Biochemist: A phenylalanine sits in the target strand that our starting minibinder pairs with, offering both its backbone and its ring. The target is a restriction endonuclease domain-containing protein from a Poribacteria bacterium.

Target sequence: MYLNDIGVQEYFIHQPELKKSAEFYGWRRSSSGDIVEMDPDAEGGLFSEVLNLWFRWTDDHKTDVRLLRPYLPDGTPITTSTEAEHLHLQEKHLREEAEAMAAEEAERREEAEAMAAEETERRRTLEIELEQLRAQLANGQNDTL

Starting binder: SDKKKVLIIFESNNKNKKPPDKTITLDLDDIDPDSLKYLFLDIKDFPFAFKEPDTWIIHIKKV

This is the structural model for those sequences.
Amino acid sequence: MYLNDIGVQEYFIHQPELKKSAEFYGWRRSSSGDIVEMDPDAEGGLFSEVLNLWFRWTDDHKTDVRLLRPYLPDGTPITTSTEAEHLHLQEKHLREEAEAMAAEEAERREEAEAMAAEETERRRTLEIELEQLRAQLANGQNDTL
Amino acid sequence: SDKKKVLIIFESNNKNKKPPDKTITLDLDDIDPDSLKYLFLDIKDFPFAFKEPDTWIIHIKKV
Repeated sequence: MYLNDIGVQEYFIHQPELKKSAEFYGWRRSSSGDIVEMDPDAEGGLFSEVLNLWFRWTDDHKTDVRLLRPYLPDGTPITTSTEAEHLHLQEKHLREEAEAMAAEEAERREEAEAMAAEETERRRTLEIELEQLRAQLANGQNDTL
Repeated sequence: SDKKKVLIIFESNNKNKKPPDKTITLDLDDIDPDSLKYLFLDIKDFPFAFKEPDTWIIHIKKV
């Protein structure tokens, strides 16, 4: 029995052939040191406490085997290293494209805002100068008569 | 004081054509959830391990 190895904390047996009565069983070493068989959950999965992962299965009737896959506690399946590398490269590429587009748009916005601010300040300055001149002319007309 | 490293060993019980054992080492004190996504497995290794007519033994050991 593999659980007689002192270092073994959990042990699973997976027989995938459906024609041979496919099997998936697990055992764990309890805190007292006893060997205890794991109970499946309602979906037939076995939980590894050491890894904090579910081991679940799906029967593939085309190949007549039970496929085993680990899942995170939130239900997310563990991806393969090849799938993970592909997703990382794809996400990196999309992120780089989005960042470049955002940087270009931010630059265009800053330029447009700066130009609008300069125009607004110029108009405000001219309006103040115009009012000052009109007030002086009004005072001068009053002084004439 | 003991380091919290575990070994995960995937062993085939196929007497006719046994692929090599696959061994993964984890440090439980520094587990990143994203690292767990990459731990399990080149898809080549996993489909062969679980698709071939074989009994598979998965050991989780303290190091």

What kind of evidence do we have?

Structural biologist: Every structure and outcome here is a computed prediction, untested by experiment. Each candidate mutates the working design, our best binder so far, and is compared with it.

Biochemist: What happens with I8Y, L41R and I60F?

Structural biologist: They are predicted to be strongly deleterious. Binder Ile8 and Ile60, on the first and third strands, both rest against target Leu51, while the binder's helical Leu41 hydrogen-bonds through its backbone to target Ser81. The candidate has no reliable placement, perhaps because the new rings crowd one patch.

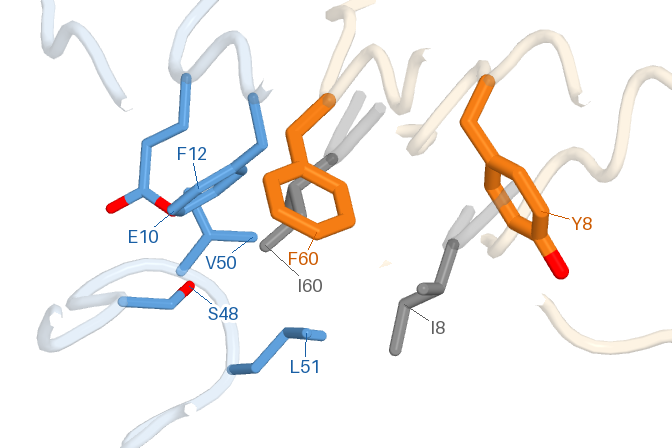
I60F and I8Y near target Phe12, Val50 and Leu51, with old side chains gray, new ones orange and target residues blue. The close-ups each come from a single predicted structure, whose polar contacts are dashed; the description keeps to bonds found in a majority of the models.

Biochemist: And V6Y, K51L and I57L?

Structural biologist: That candidate is less likely to bind, by the model. Binder strand residues Val6 and Ile57 normally meet target Val50 and Tyr2, respectively, while binder loop residue Lys51 has no lasting partner. The new contacts are too uncertain to explain the decline.

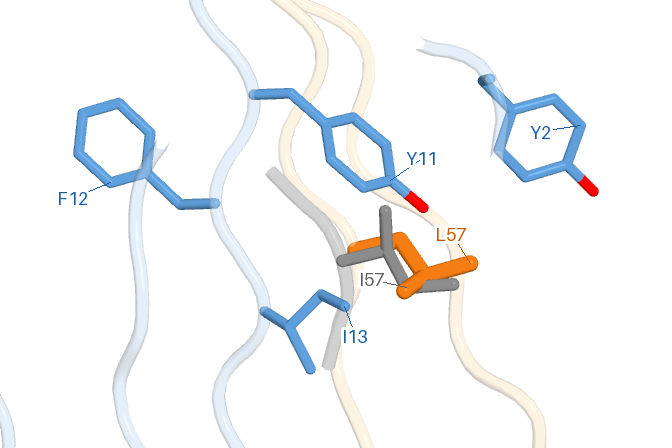
I57L beside target Tyr2, Tyr11 and Ile13.

Biochemist: How about V6L, E52I and I60L?

Structural biologist: These are expected to reduce affinity, and the binding position becomes unclear. Binder Val6 and Ile60 share target Val50, whereas binder Glu52 only grazes target Pro16. Losing beta-branched side chains, which suit strands, may contribute.

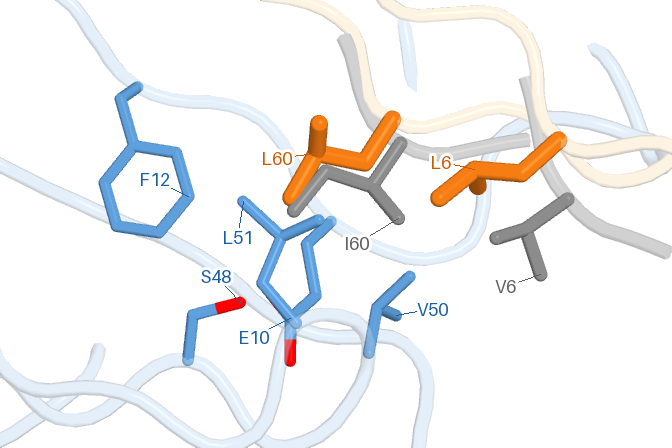
I60L and V6L near target Val50 and Leu51.

Biochemist: What do I57L, I58A and K62N do to the third strand?

Structural biologist: They are predicted to be very damaging. Binder Ile58 and Lys62 pair their backbones with target Phe12 and Gly7, and the isoleucine also lies against that phenylalanine. Alanine plausibly gives less cover, although no dependable complex emerges.

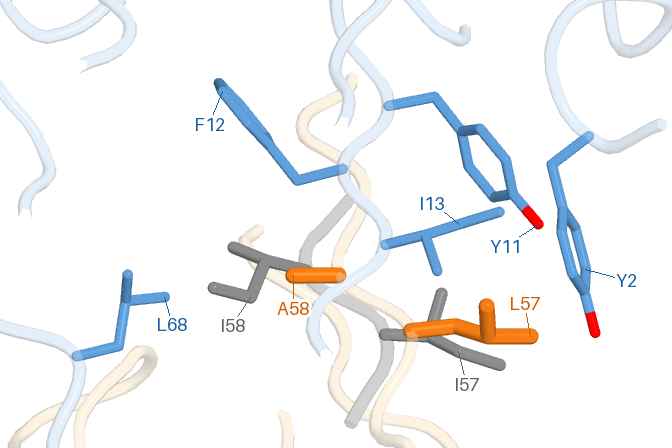
I57L and I58A near target Tyr2, Phe12 and Leu68.

Biochemist: What about V6E, Y38K and I43F?

Structural biologist: Binding is far less likely, by the model, with no settled arrangement. On the binder helix, Tyr38 starts without a steady partner and Ile43 meets target Thr80. A charge beside nonpolar target Val50 could be costly, but that mutation isn't isolated.

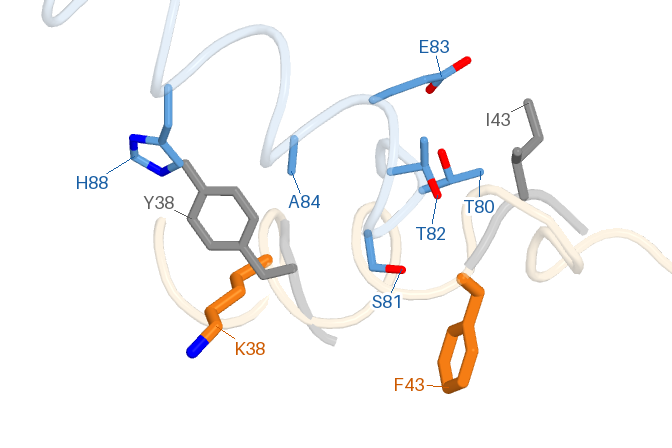
I43F and Y38K laid onto the earlier pose, near target Thr80, Ser81 and His88.

Biochemist: And L41Y, K51V and I58M?

Structural biologist: They are predicted to be neutral, so the working design stays. Binder Met58 keeps its backbone bond and packing with target Phe12 and reaches target Phe55. Binder Tyr41 trades a backbone bond to target Ser81 for packing, and binder Val51 remains unengaged.

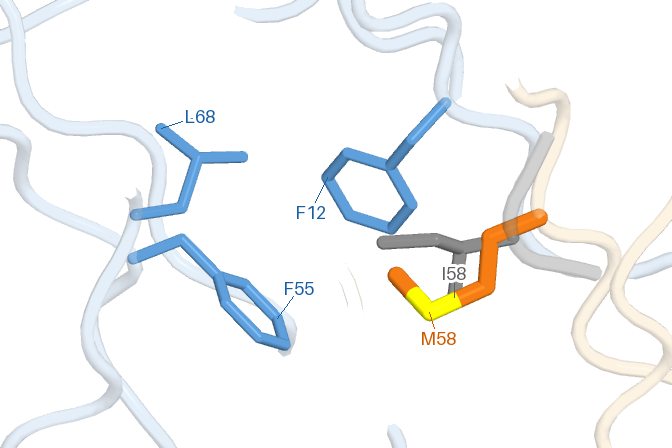
I58M among target Phe12, Phe55 and Leu68.

Biochemist: How do V6P, K51R and I57G fare?

Structural biologist: They are expected to reduce affinity sharply. The side chains that meet target Val50 and Tyr2 are replaced, and the binder cannot be placed with confidence. Proline lacks a backbone hydrogen-bond donor and glycine is very flexible, so both may destabilize their strands.

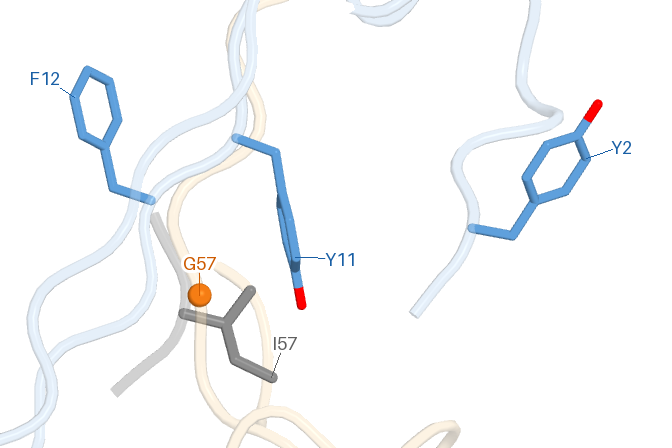
I57G beside target Tyr2, Tyr11 and Phe12.

Biochemist: What of L28F, K37I and I60Y?

Structural biologist: This set is predicted to be highly deleterious, leaving the interface unresolved. Originally, binder Leu28 skims target Val50 from a loop, and binder Lys37 makes a backbone bond to target Thr79. I suspect tyrosine fits poorly where binder Ile60 nestles among target Glu10, Phe12, Val50 and Leu51.

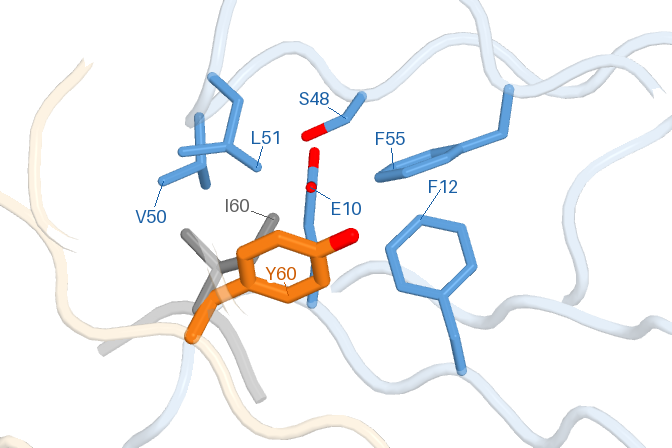
I60Y among target Glu10, Phe12, Val50 and Leu51.

Biochemist: And Y38M, L41A and F46A, all on the helix?

Structural biologist: They are predicted to be tolerated, without a gain to carry forward. Binder Met38 has no steady partner, Ala41 loses the backbone bond to target Ser81, and Ala46 gives up a faint contact with target Pro70. The original side chains seem dispensable here.

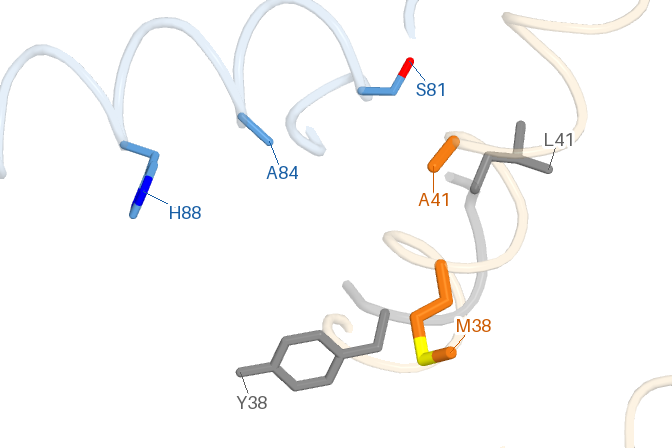
L41A and Y38M near target Ser81, Ala84 and His88.

Biochemist: What comes of L36F, K61E and K62Q?

Structural biologist: The model makes binding less likely, with no trustworthy new geometry. Binder Leu36 and Lys62 ordinarily touch target Leu72 and Gln9, and binder Lys61 forms a salt bridge with target Asp5. Glutamate could turn that attraction into repulsion.

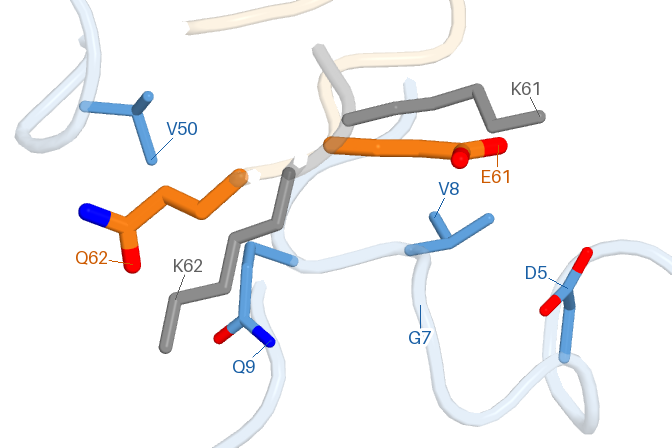
K61E and K62Q near target Asp5, Gly7 and Gln9.

Biochemist: How about L36Y, F40Y and P47M?

Structural biologist: Together they are expected to enhance affinity greatly, and this becomes the working design. On the helix, binder Tyr36 keeps target Leu72, adds target Leu53 and Ile78, and hydrogen-bonds to the backbone of target Leu51. Binder Tyr40 leaves target Leu51 and Phe55, retains target Pro70 and Ile78, and hydrogen-bonds to target Arg69. Binder Met47 reaches target Trp57, Leu67 and Leu68, whereas proline has no steady contact.

Tyrosine probably suits this surface by combining a ring for nonpolar packing with a hydroxyl for nearby polar groups. The whole binder also shifts, so no single mutation earns the credit.

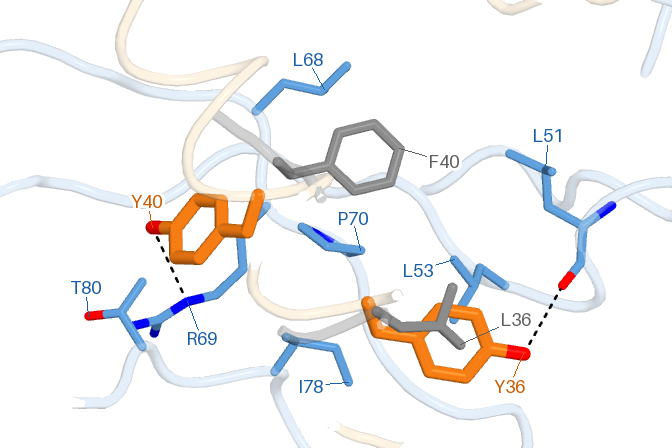
F40Y and L36Y near target Leu51, Arg69 and Ile78, with the old binder laid onto the new pose.

Biochemist: And K37R, F50Y and H59Q?

Structural biologist: They are predicted to be beneficial, and all join the working design. Binder Gln59 settles against target Tyr11, which histidine only brushes, and binder Ile57 joins it. Binder Arg37 loosens contact with target Ile78 and Thr80, and binder Tyr50 stays unengaged in its loop. Closer strand packing may outweigh the losses, which include a salt bridge from binder Asp45 to target Lys92.

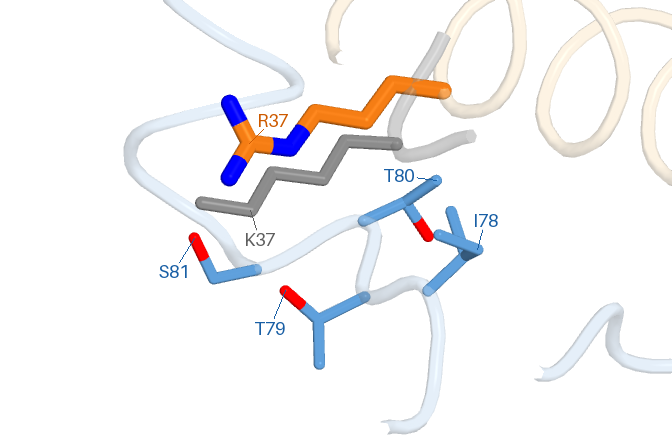
K37R beside target Ile78, Thr79 and Thr80.

Biochemist: What happens with D54I, T55I and I57T?

Structural biologist: They are predicted to be deleterious. In the binder loop, Ile54 still skims target His14 and Pro16, and Ile55 still meets target Gln15. Binder Thr57 keeps target Tyr11 and adds target Ile13. Binder Phe48 loses target Thr63, but the contacts offer no clear explanation.

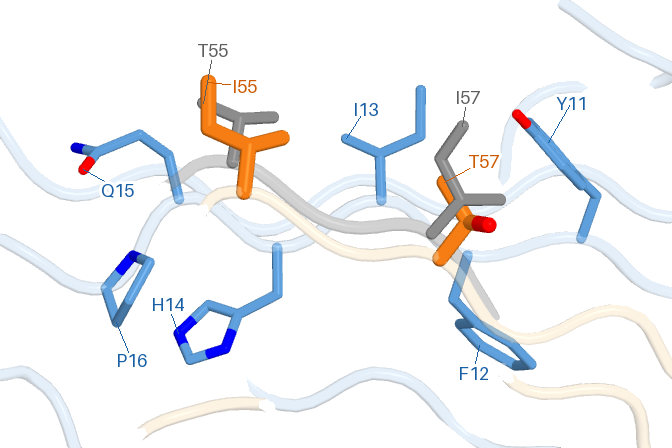
I57T and T55I along target Tyr11, Ile13 and Gln15.

Biochemist: What about L28I, Y36N and L41A?

Structural biologist: This candidate is much less likely to bind, by the model. Binder Asn36 loses tyrosine's hydrogen bond and scarcely reaches target Leu72. The binder shifts: its Ile28 disengages, its Ala41 moves to target Ser81, and its Tyr40 loses packing against target Arg69 and Pro70. Since L41A appears in an earlier tolerated set, the missing ring is a likelier cause.

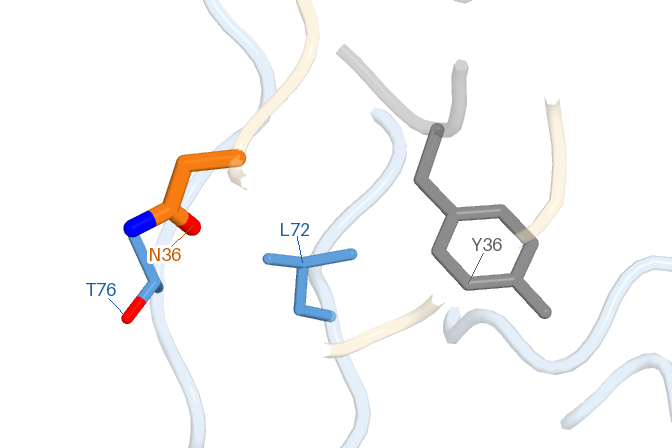
Y36N near target Leu72 and Thr76, with the old binder laid onto the new pose.

Biochemist: And L28R, F48Q and I58A?

Structural biologist: They are predicted to be severely damaging, and no convincing complex forms. In the working design, Leu28 borders target Val50 and Leu51, helical Phe48 covers target Thr63 and Val65, and Ile58 covers target Phe12. Each replacement plausibly weakens nonpolar contact.

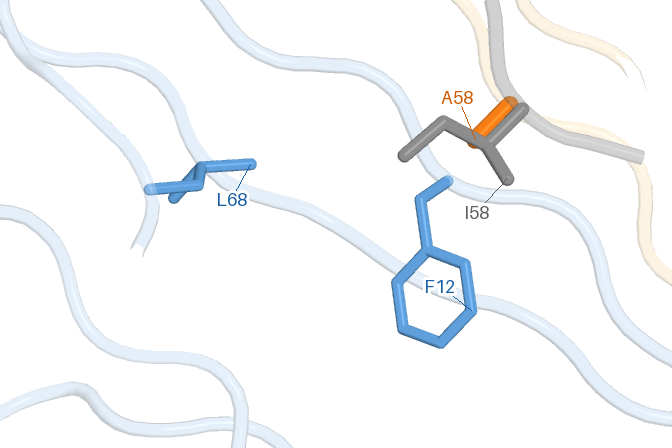
I58A beside target Phe12 and Leu68.

Biochemist: How do F48G, E52Q and I60T fare?

Structural biologist: A large reduction in affinity is expected. Binder Thr60 keeps the strand pairing and adds hydrogen bonds to target Glu10, while E52Q removes a negative charge near target Glu17. However, binder Gly48 abandons target Thr63 and Val65. Lost packing, a less stable helix or polarity beside target Val50 might outweigh those apparent gains.

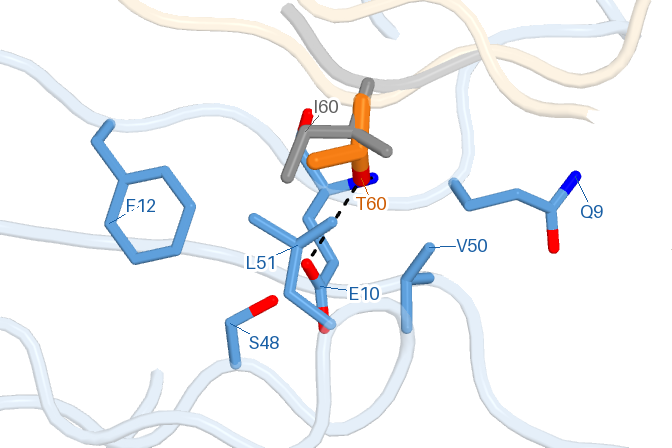
I60T among target Gln9, Glu10, Val50 and Leu51.

Biochemist: What do Y36V, R37Q and L39A do?

Structural biologist: They make binding far less likely, by the model. Binder Val36 touches target Leu53 and Pro70 but lacks the hydrogen bond to target Leu51. Binder Gln37 gains packing, Ala39 loses slight contacts, and Tyr40 moves off target Ile78, Thr79 and Thr80. Again, binder Tyr36 may help position its neighboring tyrosine.

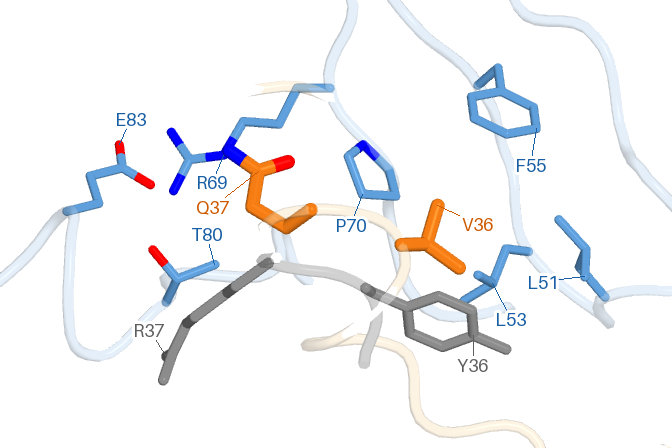
Y36V and R37Q near target Leu53, Pro70 and Thr80, with the old binder laid onto the new pose.

Biochemist: And L41V, K44I and E52S?

Structural biologist: They are predicted to be neutral and aren't kept. Binder Val41 and Ile44 only graze target Thr80, with the latter giving up target Leu67. Binder Ser52 removes the like charge near target Glu17. These effects may be small or may cancel.

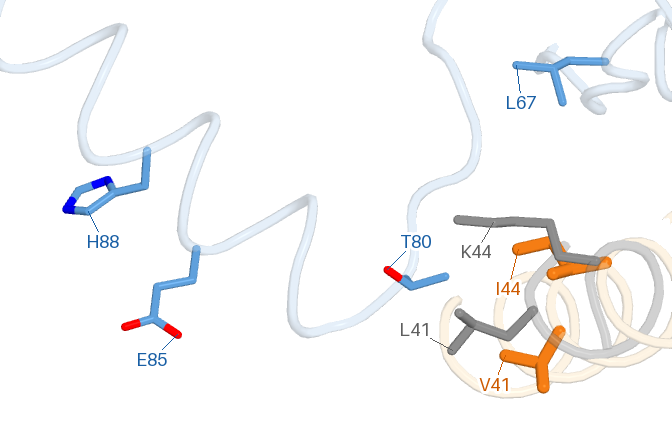
K44I and L41V near target Leu67 and Thr80.

Biochemist: Which design comes out best overall?

Structural biologist: The one carrying L36Y, K37R, F40Y, P47M, F50Y and H59Q. By the model, it is far more likely to bind than the start, and its interface is confidently predicted.

Its sequence is: SDKKKVLIIFESNNKNKKPPDKTITLDLDDIDPDSYRYLYLDIKDFMFAYKEPDTWIIQIKKV

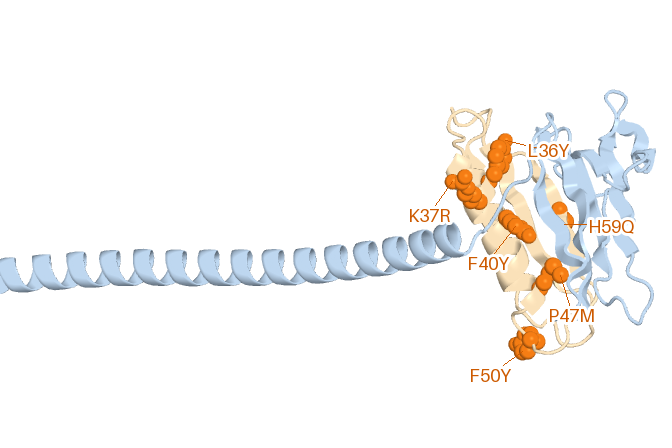
The final complex, with the target pale blue, the binder pale orange and side chains that differ from the start as orange spheres.

Biochemist: So what does this target want from a binder?

Structural biologist: The predictions favor a binder strand, Trp56 through Lys62, pairing its backbone with the target between Gly7 and His14. They favor a substantial nonpolar side chain, isoleucine or methionine, at binder position 58 against target Phe12. Binder Val6, Ile8 and Ile60 supply compact aliphatic cover for target Val50 and Leu51, binder Ile57 and Gln59 meet target Tyr11, and binder Lys61 complements target Asp5.

On the binder helix, they favor tyrosines at 36 and 40, packing around target Ile78 and hydrogen-bonding to the target's Leu51 backbone and Arg69. Binder Met47 and Phe48 add nonpolar bulk near target Val65 and Leu67, while binder position 41 accepts several side chains.

They disfavor shrinking binder positions 36, 48 or 58, putting rings at 60, reversing the charge at 61, and placing proline or glycine in the strands. Because the mutations come in groups, each of these preferences remains an inference.